User: The target is the carboxymuconolactone decarboxylase-like domain-containing protein from Gimesia panareensis.

Target sequence: MEFEIQTISTAPETIRETLVSVEGKYGFLPNLLGVMSTSPEVVSAYLKLGELFEQSSLSQLEQDLVLLTISVCNECGYCTAAHSTIARMHETPTEIINQIRTNQPISNSKLEALRNFTYEIVSSKGWPSEKCKSEFLSAGYSNHQALDVVLAVGMKILSNYTNHLAGTPVDRQFETAE

Starting minibinder: NELIEKTAKEVEKTAEKLSDAGDLREFREQMKELLAEFLKEAESPEEKEEIKKIFRKIFRRKGLPMMYLQILLELQ

A model of the two together, with the target as the first chain:
Amino acid sequence: MEFEIQTISTAPETIRETLVSVEGKYGFLPNLLGVMSTSPEVVSAYLKLGELFEQSSLSQLEQDLVLLTISVCNECGYCTAAHSTIARMHETPTEIINQIRTNQPISNSKLEALRNFTYEIVSSKGWPSEKCKSEFLSAGYSNHQALDVVLAVGMKILSNYTNHLAGTPVDRQFETAE
Amino acid sequence: NELIEKTAKEVEKTAEKLSDAGDLREFREQMKELLAEFLKEAESPEEKEEIKKIFRKIFRRKGLPMMYLQILLELQ
């Protein structure tokens, strides 16, 4: 099973305008979207889920934490590199990024409750412990935000599993040294 | 430092003017040229890093952090 990295010119016509828009905003087209473009539907779903997750009440740091945690838990090297880079560009402390990447607890107890809830949702296939759920709520997160984490899990399954099937090479932009 | 203050003022003014125009390609190219110019004027690695921090924060505020990363790679 092989997947080409589509370009704007080789991709199905129905998704080309979307790819142009992403390239215009990023300055490059991520390899993930090139690979996904064999299925315009996967590209559209992925981008829409990302847009909706971005609208959540989680802070930018919390959103990056969630996306990186899911990718680490799903063992996606591409998305781990991508979300580490994005978090650094958002000025997330390097210590926090490294704790997530090595599956270690975060010192801040509220952020750790979020990380652990996210990790348990993924690793348990949606069955986090009662202790984990209790700590998430006690840290000040809501049921609404719990479902926003579920939304992010769905989004990252689309990308993490695509990269597993395709062996997507990591873009140079996501290999920035620390 | 005088260069850092000049950078902050000029970059902010340029970014606001280009955002009013609404053309991402023009925004990208002019900001890239401006960054290159200020990096050339910098006298130390420390000044270069401060200039990069100013630009990074502006791009982040505009919702374009990955465009900034791409610009940095092109200027290497």

Every structure and binding outcome here comes from computation rather than experiment.

In what direction, if any, would the binder mutations R28→K + P65→A + L69→W + L73→F move binding?

Advisor: Predicted binding stays about level, so the starting design remains the baseline. On binder helix 4, W69 adds target T85 and a hydrogen bond to Q173's backbone, while F73 reaches target R172. However, A65 only grazes target H90, where proline rested, and binder R60 loses its hydrogen bond to target Q60. Gains and losses may cancel.

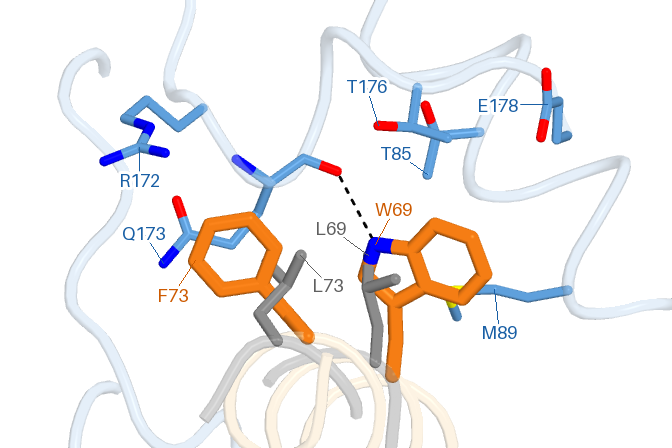
L69→W + L73→F near target T85, M89, R172 and Q173, with old side chains gray, new ones orange and target residues blue. The close-ups each come from a single predicted structure, whose polar contacts are dashed; the text goes by what most predictions agree on, which may be fewer bonds.

User: Does the M66→T candidate bind more tightly than the baseline?

Advisor: No, predicted binding is weaker. From helix 4, methionine lies against three target aromatics: Y26, F28 and F174. Threonine hydrogen-bonds to Y26's backbone but loses the other two rings, suggesting that nonpolar reach matters more than the added bond.

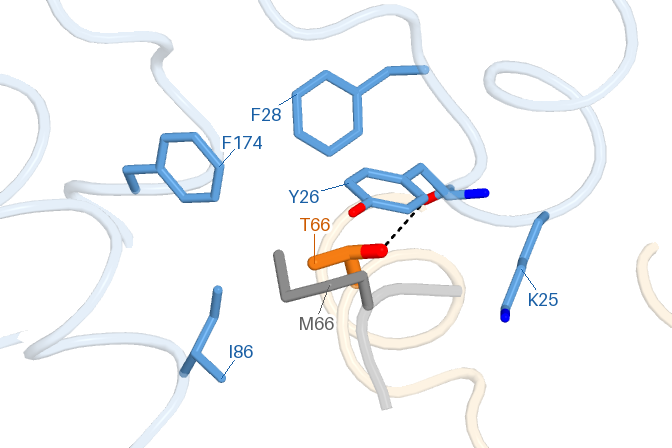
M66→T beside target Y26, F28 and F174.

User: If L24→A + K57→A + M66→D + L69→I were the only differences from the baseline, would binding remain the same?

Advisor: No, it is predicted to fall sharply, with no reliable bound arrangement. Aspartate puts a charge where binder M66 met the target's aromatic rings, a plausible cause. But binder K57's contact with target E91 and L69's with target M89 are also at stake, so no single mutation can be blamed.

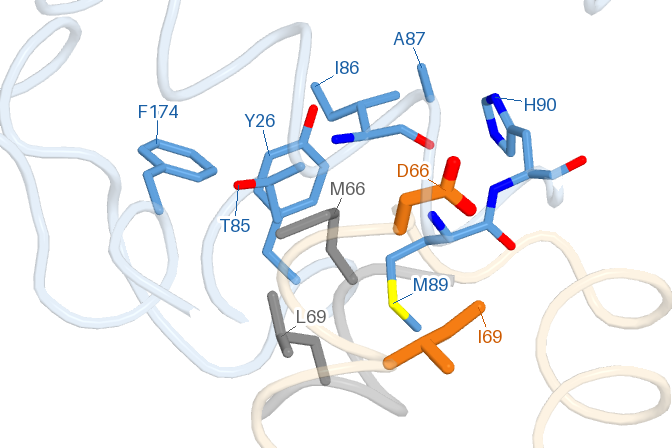
M66→D + L69→I laid onto the baseline's pose, near target Y26, I86, M89 and F174.

User: What's L69→A likely to do to binding?

Advisor: Likely diminish it greatly, as the prediction no longer settles on a complex. This helix 4 leucine sits against target M89 and Q173, and alanine is probably too short to fill that space.

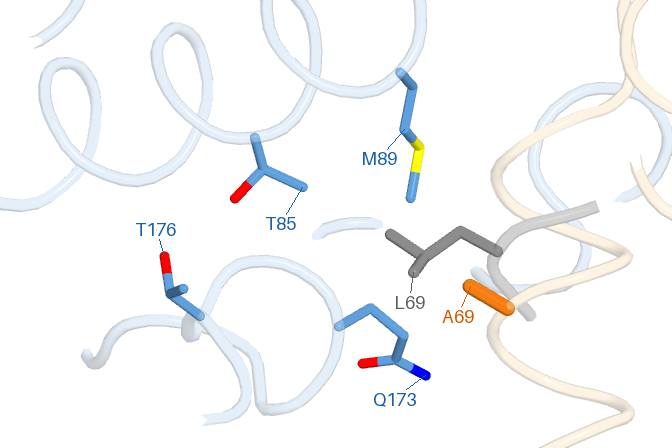
L69→A near target T85, M89 and Q173.

User: Rate L35→E + K53→R + M67→N + L69→S: helps, hurts, or neutral?

Advisor: Hurts badly in the prediction, leaving the binder's placement uncertain. Binder L35 and K53 have no consistent target contact, while M67 shares a backbone hydrogen bond with target Y26. Shrinking binder L69 may repeat alanine's problem, though the other mutations could contribute.

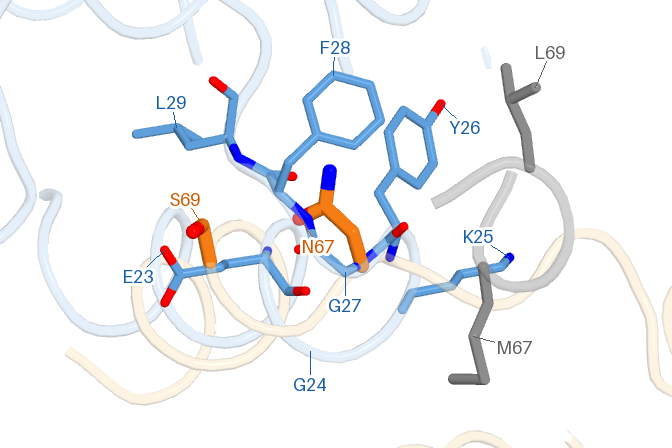
L69→S + M67→N overlaid on the baseline's pose, with target K25, Y26, G27 and F28.

User: Which way, if any, would L24→Q + R28→E + R60→N + Q70→Y move binding?

Advisor: Steeply downward, by prediction, and no dependable complex emerges. In the baseline, R60 on binder helix 3 forms a salt bridge with target E91 and hydrogen bonds to Q60 and H90's backbone. Binder Q70 lies against target G27 and F28 and hydrogen-bonds to Q173. Short, neutral asparagine and bulky tyrosine could disrupt these contacts, but neither is tested alone.

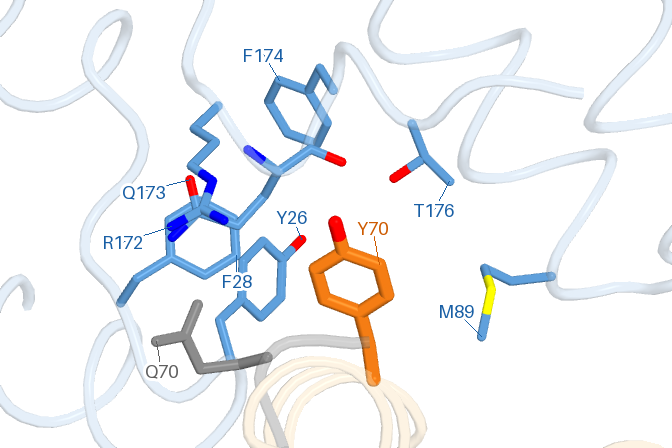
Q70→Y placed on the baseline's pose, near target F28, Q173 and F174.

User: Does the M66→W candidate hold the target more tightly than the baseline?

Advisor: No, computed binding is far weaker, without a trustworthy docked structure. Hydrophobicity alone seems insufficient: flexible methionine fits among target Y26, F28 and F174, where a rigid double ring may not.

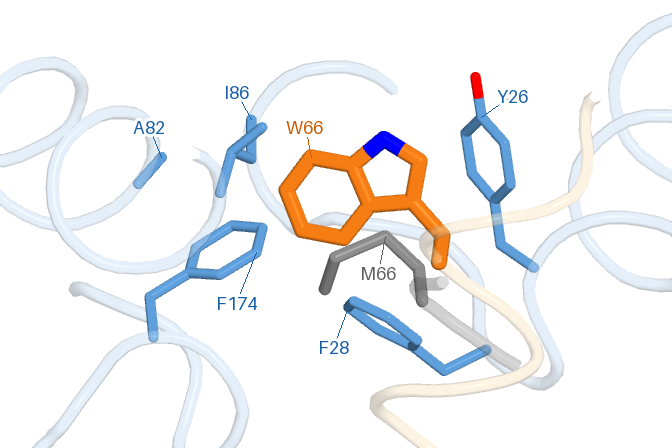
M66→W with target Y26, F28, I86 and F174.

User: With L69→M as the only difference, would binding remain the same?

Advisor: No, it is expected to decrease. Methionine keeps leucine's target partners, M89 and Q173, and adds F28, T85 and F174, while binder R60 loses its bond to target Q60. The contacts don't readily explain the decline, but touching more residues evidently need not mean a better fit.

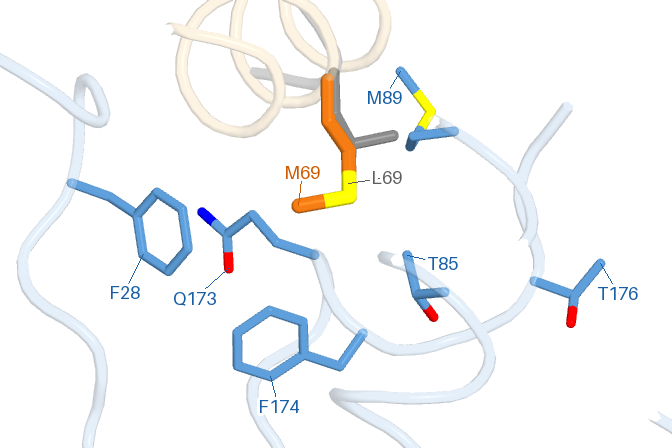
L69→M among target F28, T85, M89, Q173 and F174.

User: What's M67→D likely to do?

Advisor: Likely weaken binding severely, with no convincing complex predicted. Binder M67 hydrogen-bonds to target Y26 through its backbone, which aspartate could also do, so that contact doesn't explain the result. Perhaps a charge at this helix 4 position is costly to pull out of water.

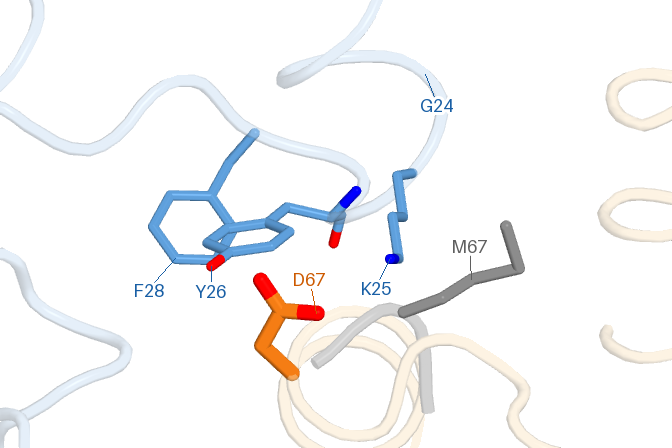
M67→D superimposed on the baseline's pose, beside target K25, Y26 and F28.

User: Rate P65→I: helps, hurts, or neutral?

Advisor: Helps, according to the prediction, and this candidate becomes the baseline. Proline on helix 4 touches target H90, whereas isoleucine spans both M89 and H90, probably covering that target helix better. Binder L24 and R28 also settle against target K25 and G27, respectively. The gain comes despite losing the hydrogen bonds from binder R60 to target Q60 and from binder M67 to target Y26.

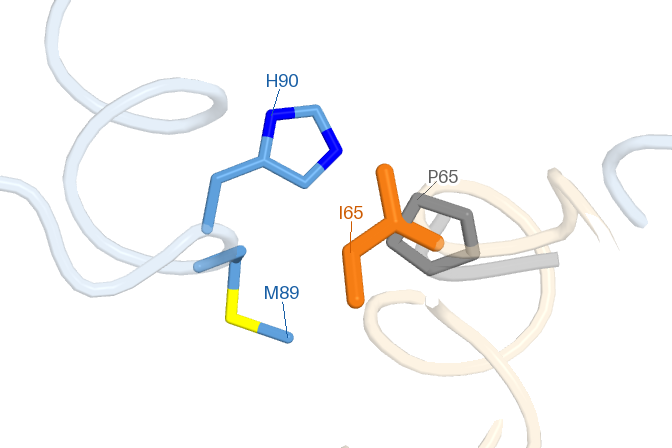
P65→I beside target M89 and H90.

User: In what direction, if any, would L24→Y move binding?

Advisor: Upward, as modelled, so Y24 joins I65 in the baseline. Both leucine and tyrosine reach from binder helix 2 to target K25, so no new partner explains the gain. The ring may offer a broader surface for lysine's long carbon chain.

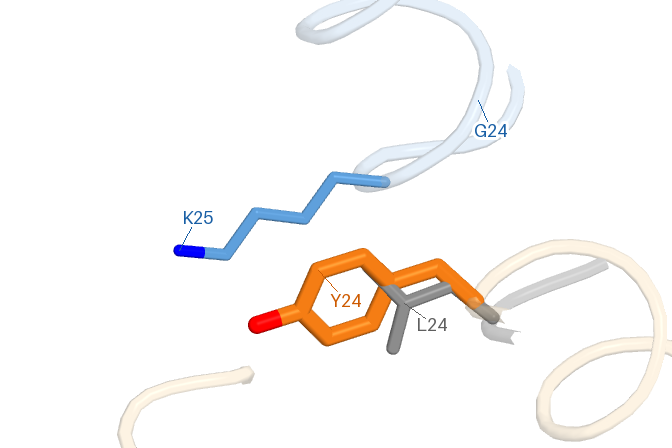
L24→Y next to target G24 and K25.

User: Does R60→H + M66→Y + M67→F + L73→W bind more tightly than this baseline?

Advisor: No, expected binding is much weaker, and the binder has no well-defined placement. Histidine probably cannot keep arginine's salt bridge to target E91, and tyrosine may crowd methionine's site among target Y26, F28, I86 and F174. The new rings at binder 67 and 73, positions facing target K25 and Q173, could also contribute.

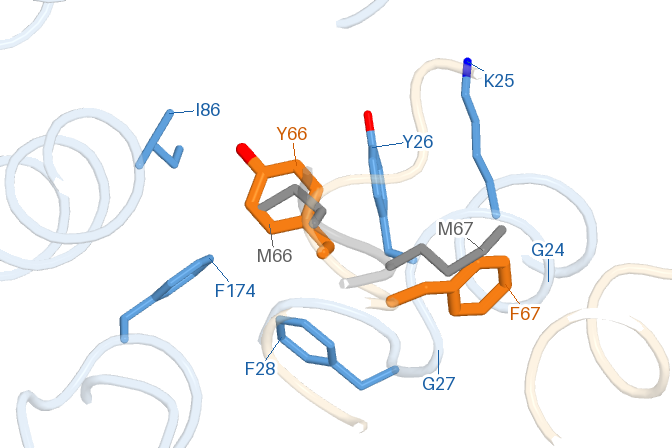
M66→Y + M67→F with target K25, Y26, F28, I86 and F174.

User: If Y24→A + E49→R + I65→L + L69→A were the only changes, would binding hold steady?

Advisor: No, predicted binding drops steeply, leaving no credible complex. This candidate replaces both recent improvements and shortens binder L69, which now contacts target T85, M89, Q173 and F174. L69→A was very damaging alone, so it may be enough to explain this.

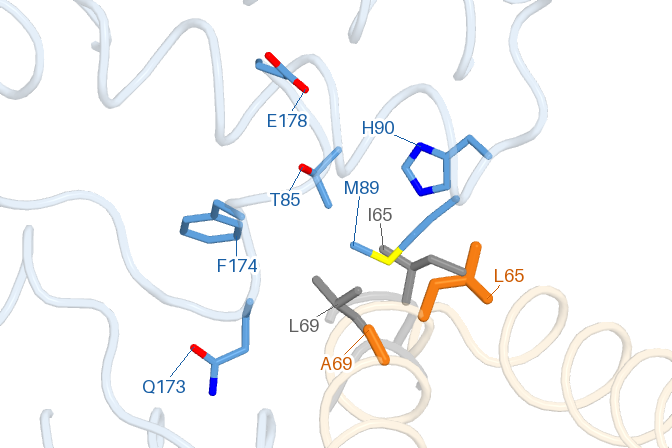
L69→A + I65→L near target T85, M89, H90 and Q173.

User: What's R28→K + K57→R + Y68→F + L73→Y likely to do to binding?

Advisor: Likely enhance it, the prediction says, and all four mutations enter the baseline. On helix 4, Y73 extends leucine's contact with target Q173 to R172, and F68 stays against target M89. Binder K28 still touches target G27 but lacks arginine's hydrogen bond to G24, and binder R57 has no stable partner.

Elsewhere, binder Y24 reaches target G24, while target M89 gains contact with binder L72 and a hydrogen bond from binder R56 to its backbone. Broader coverage may explain the improvement, but the credit belongs to the set.

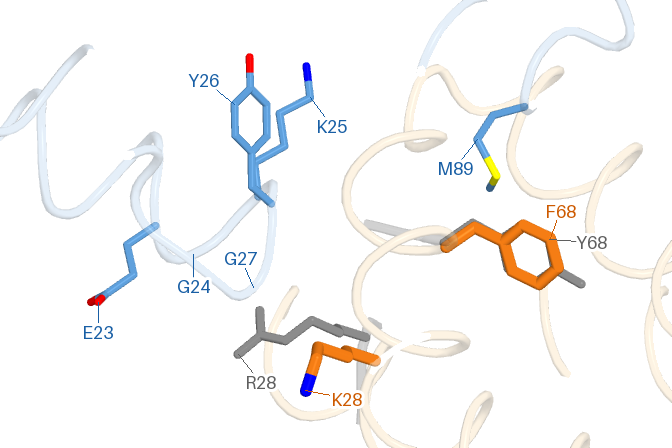
R28→K + Y68→F with target G24, G27 and M89.

User: Rate K28→N + R60→E + M67→A + F68→M: helps, hurts, or neutral?

Advisor: About neutral in the prediction, so the baseline stands. Binder E60 loses the salt bridge to target E91, but binder R57 forms one instead, possibly compensating. N28 trades contact with target G27 for a hydrogen bond to K25's backbone, A67 touches target Y26 instead of K25, and M68 keeps target M89.

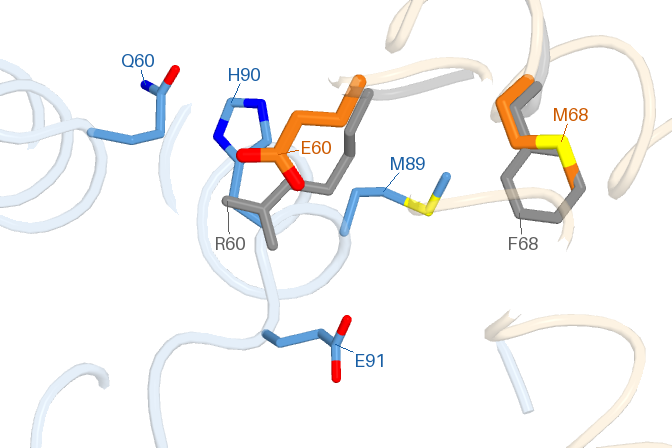
R60→E + F68→M near target Q60, M89, H90 and E91.

User: Which design is best overall?

Advisor: The one carrying L24→Y + R28→K + K57→R + P65→I + Y68→F + L73→Y. Its interface is confidently modelled, and it is predicted to bind far better than the start.

Its sequence: NELIEKTAKEVEKTAEKLSDAGDYREFKEQMKELLAEFLKEAESPEEKEEIKKIFRRIFRRKGLIMMFLQILYELQ

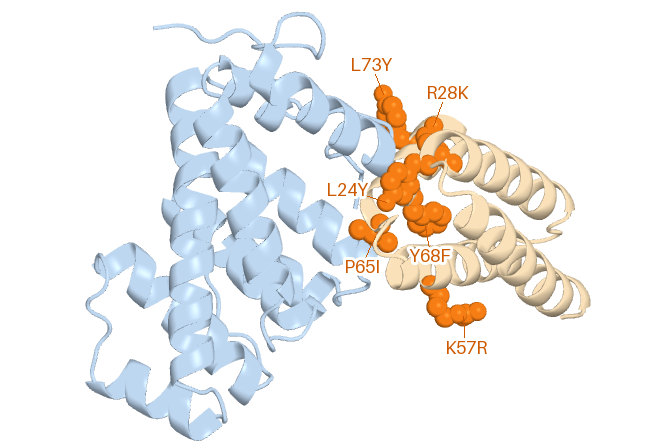
The whole final complex, with the target pale blue, the binder pale orange and side chains that differ from the start as orange spheres.

User: What does this target want from a binder?

Advisor: The predictions favor a closely fitted nonpolar face on binder helix 4. At its center are flexible methionine at 66, against target Y26, F28, I86 and F174, and leucine at 69, against target T85, M89, Q173 and F174. Isoleucine at binder 65, over target M89 and H90, and tyrosine at binder 24 on helix 2, against target K25, each help individually.

Around that core, binder Q70 hydrogen-bonds to target Q173, and a helix 3 arginine pairs with target E91, apparently from either 60 or 57. Aromatics at binder 68 and 73 meet target M89 and R172. These positions were changed only in combinations, so their roles are less certain.

The predictions argue against threonine or tryptophan at binder 66, alanine or methionine at 69, and aspartate at 67. Within the core, they favor a side chain that fits over one that merely adds bulk or contacts.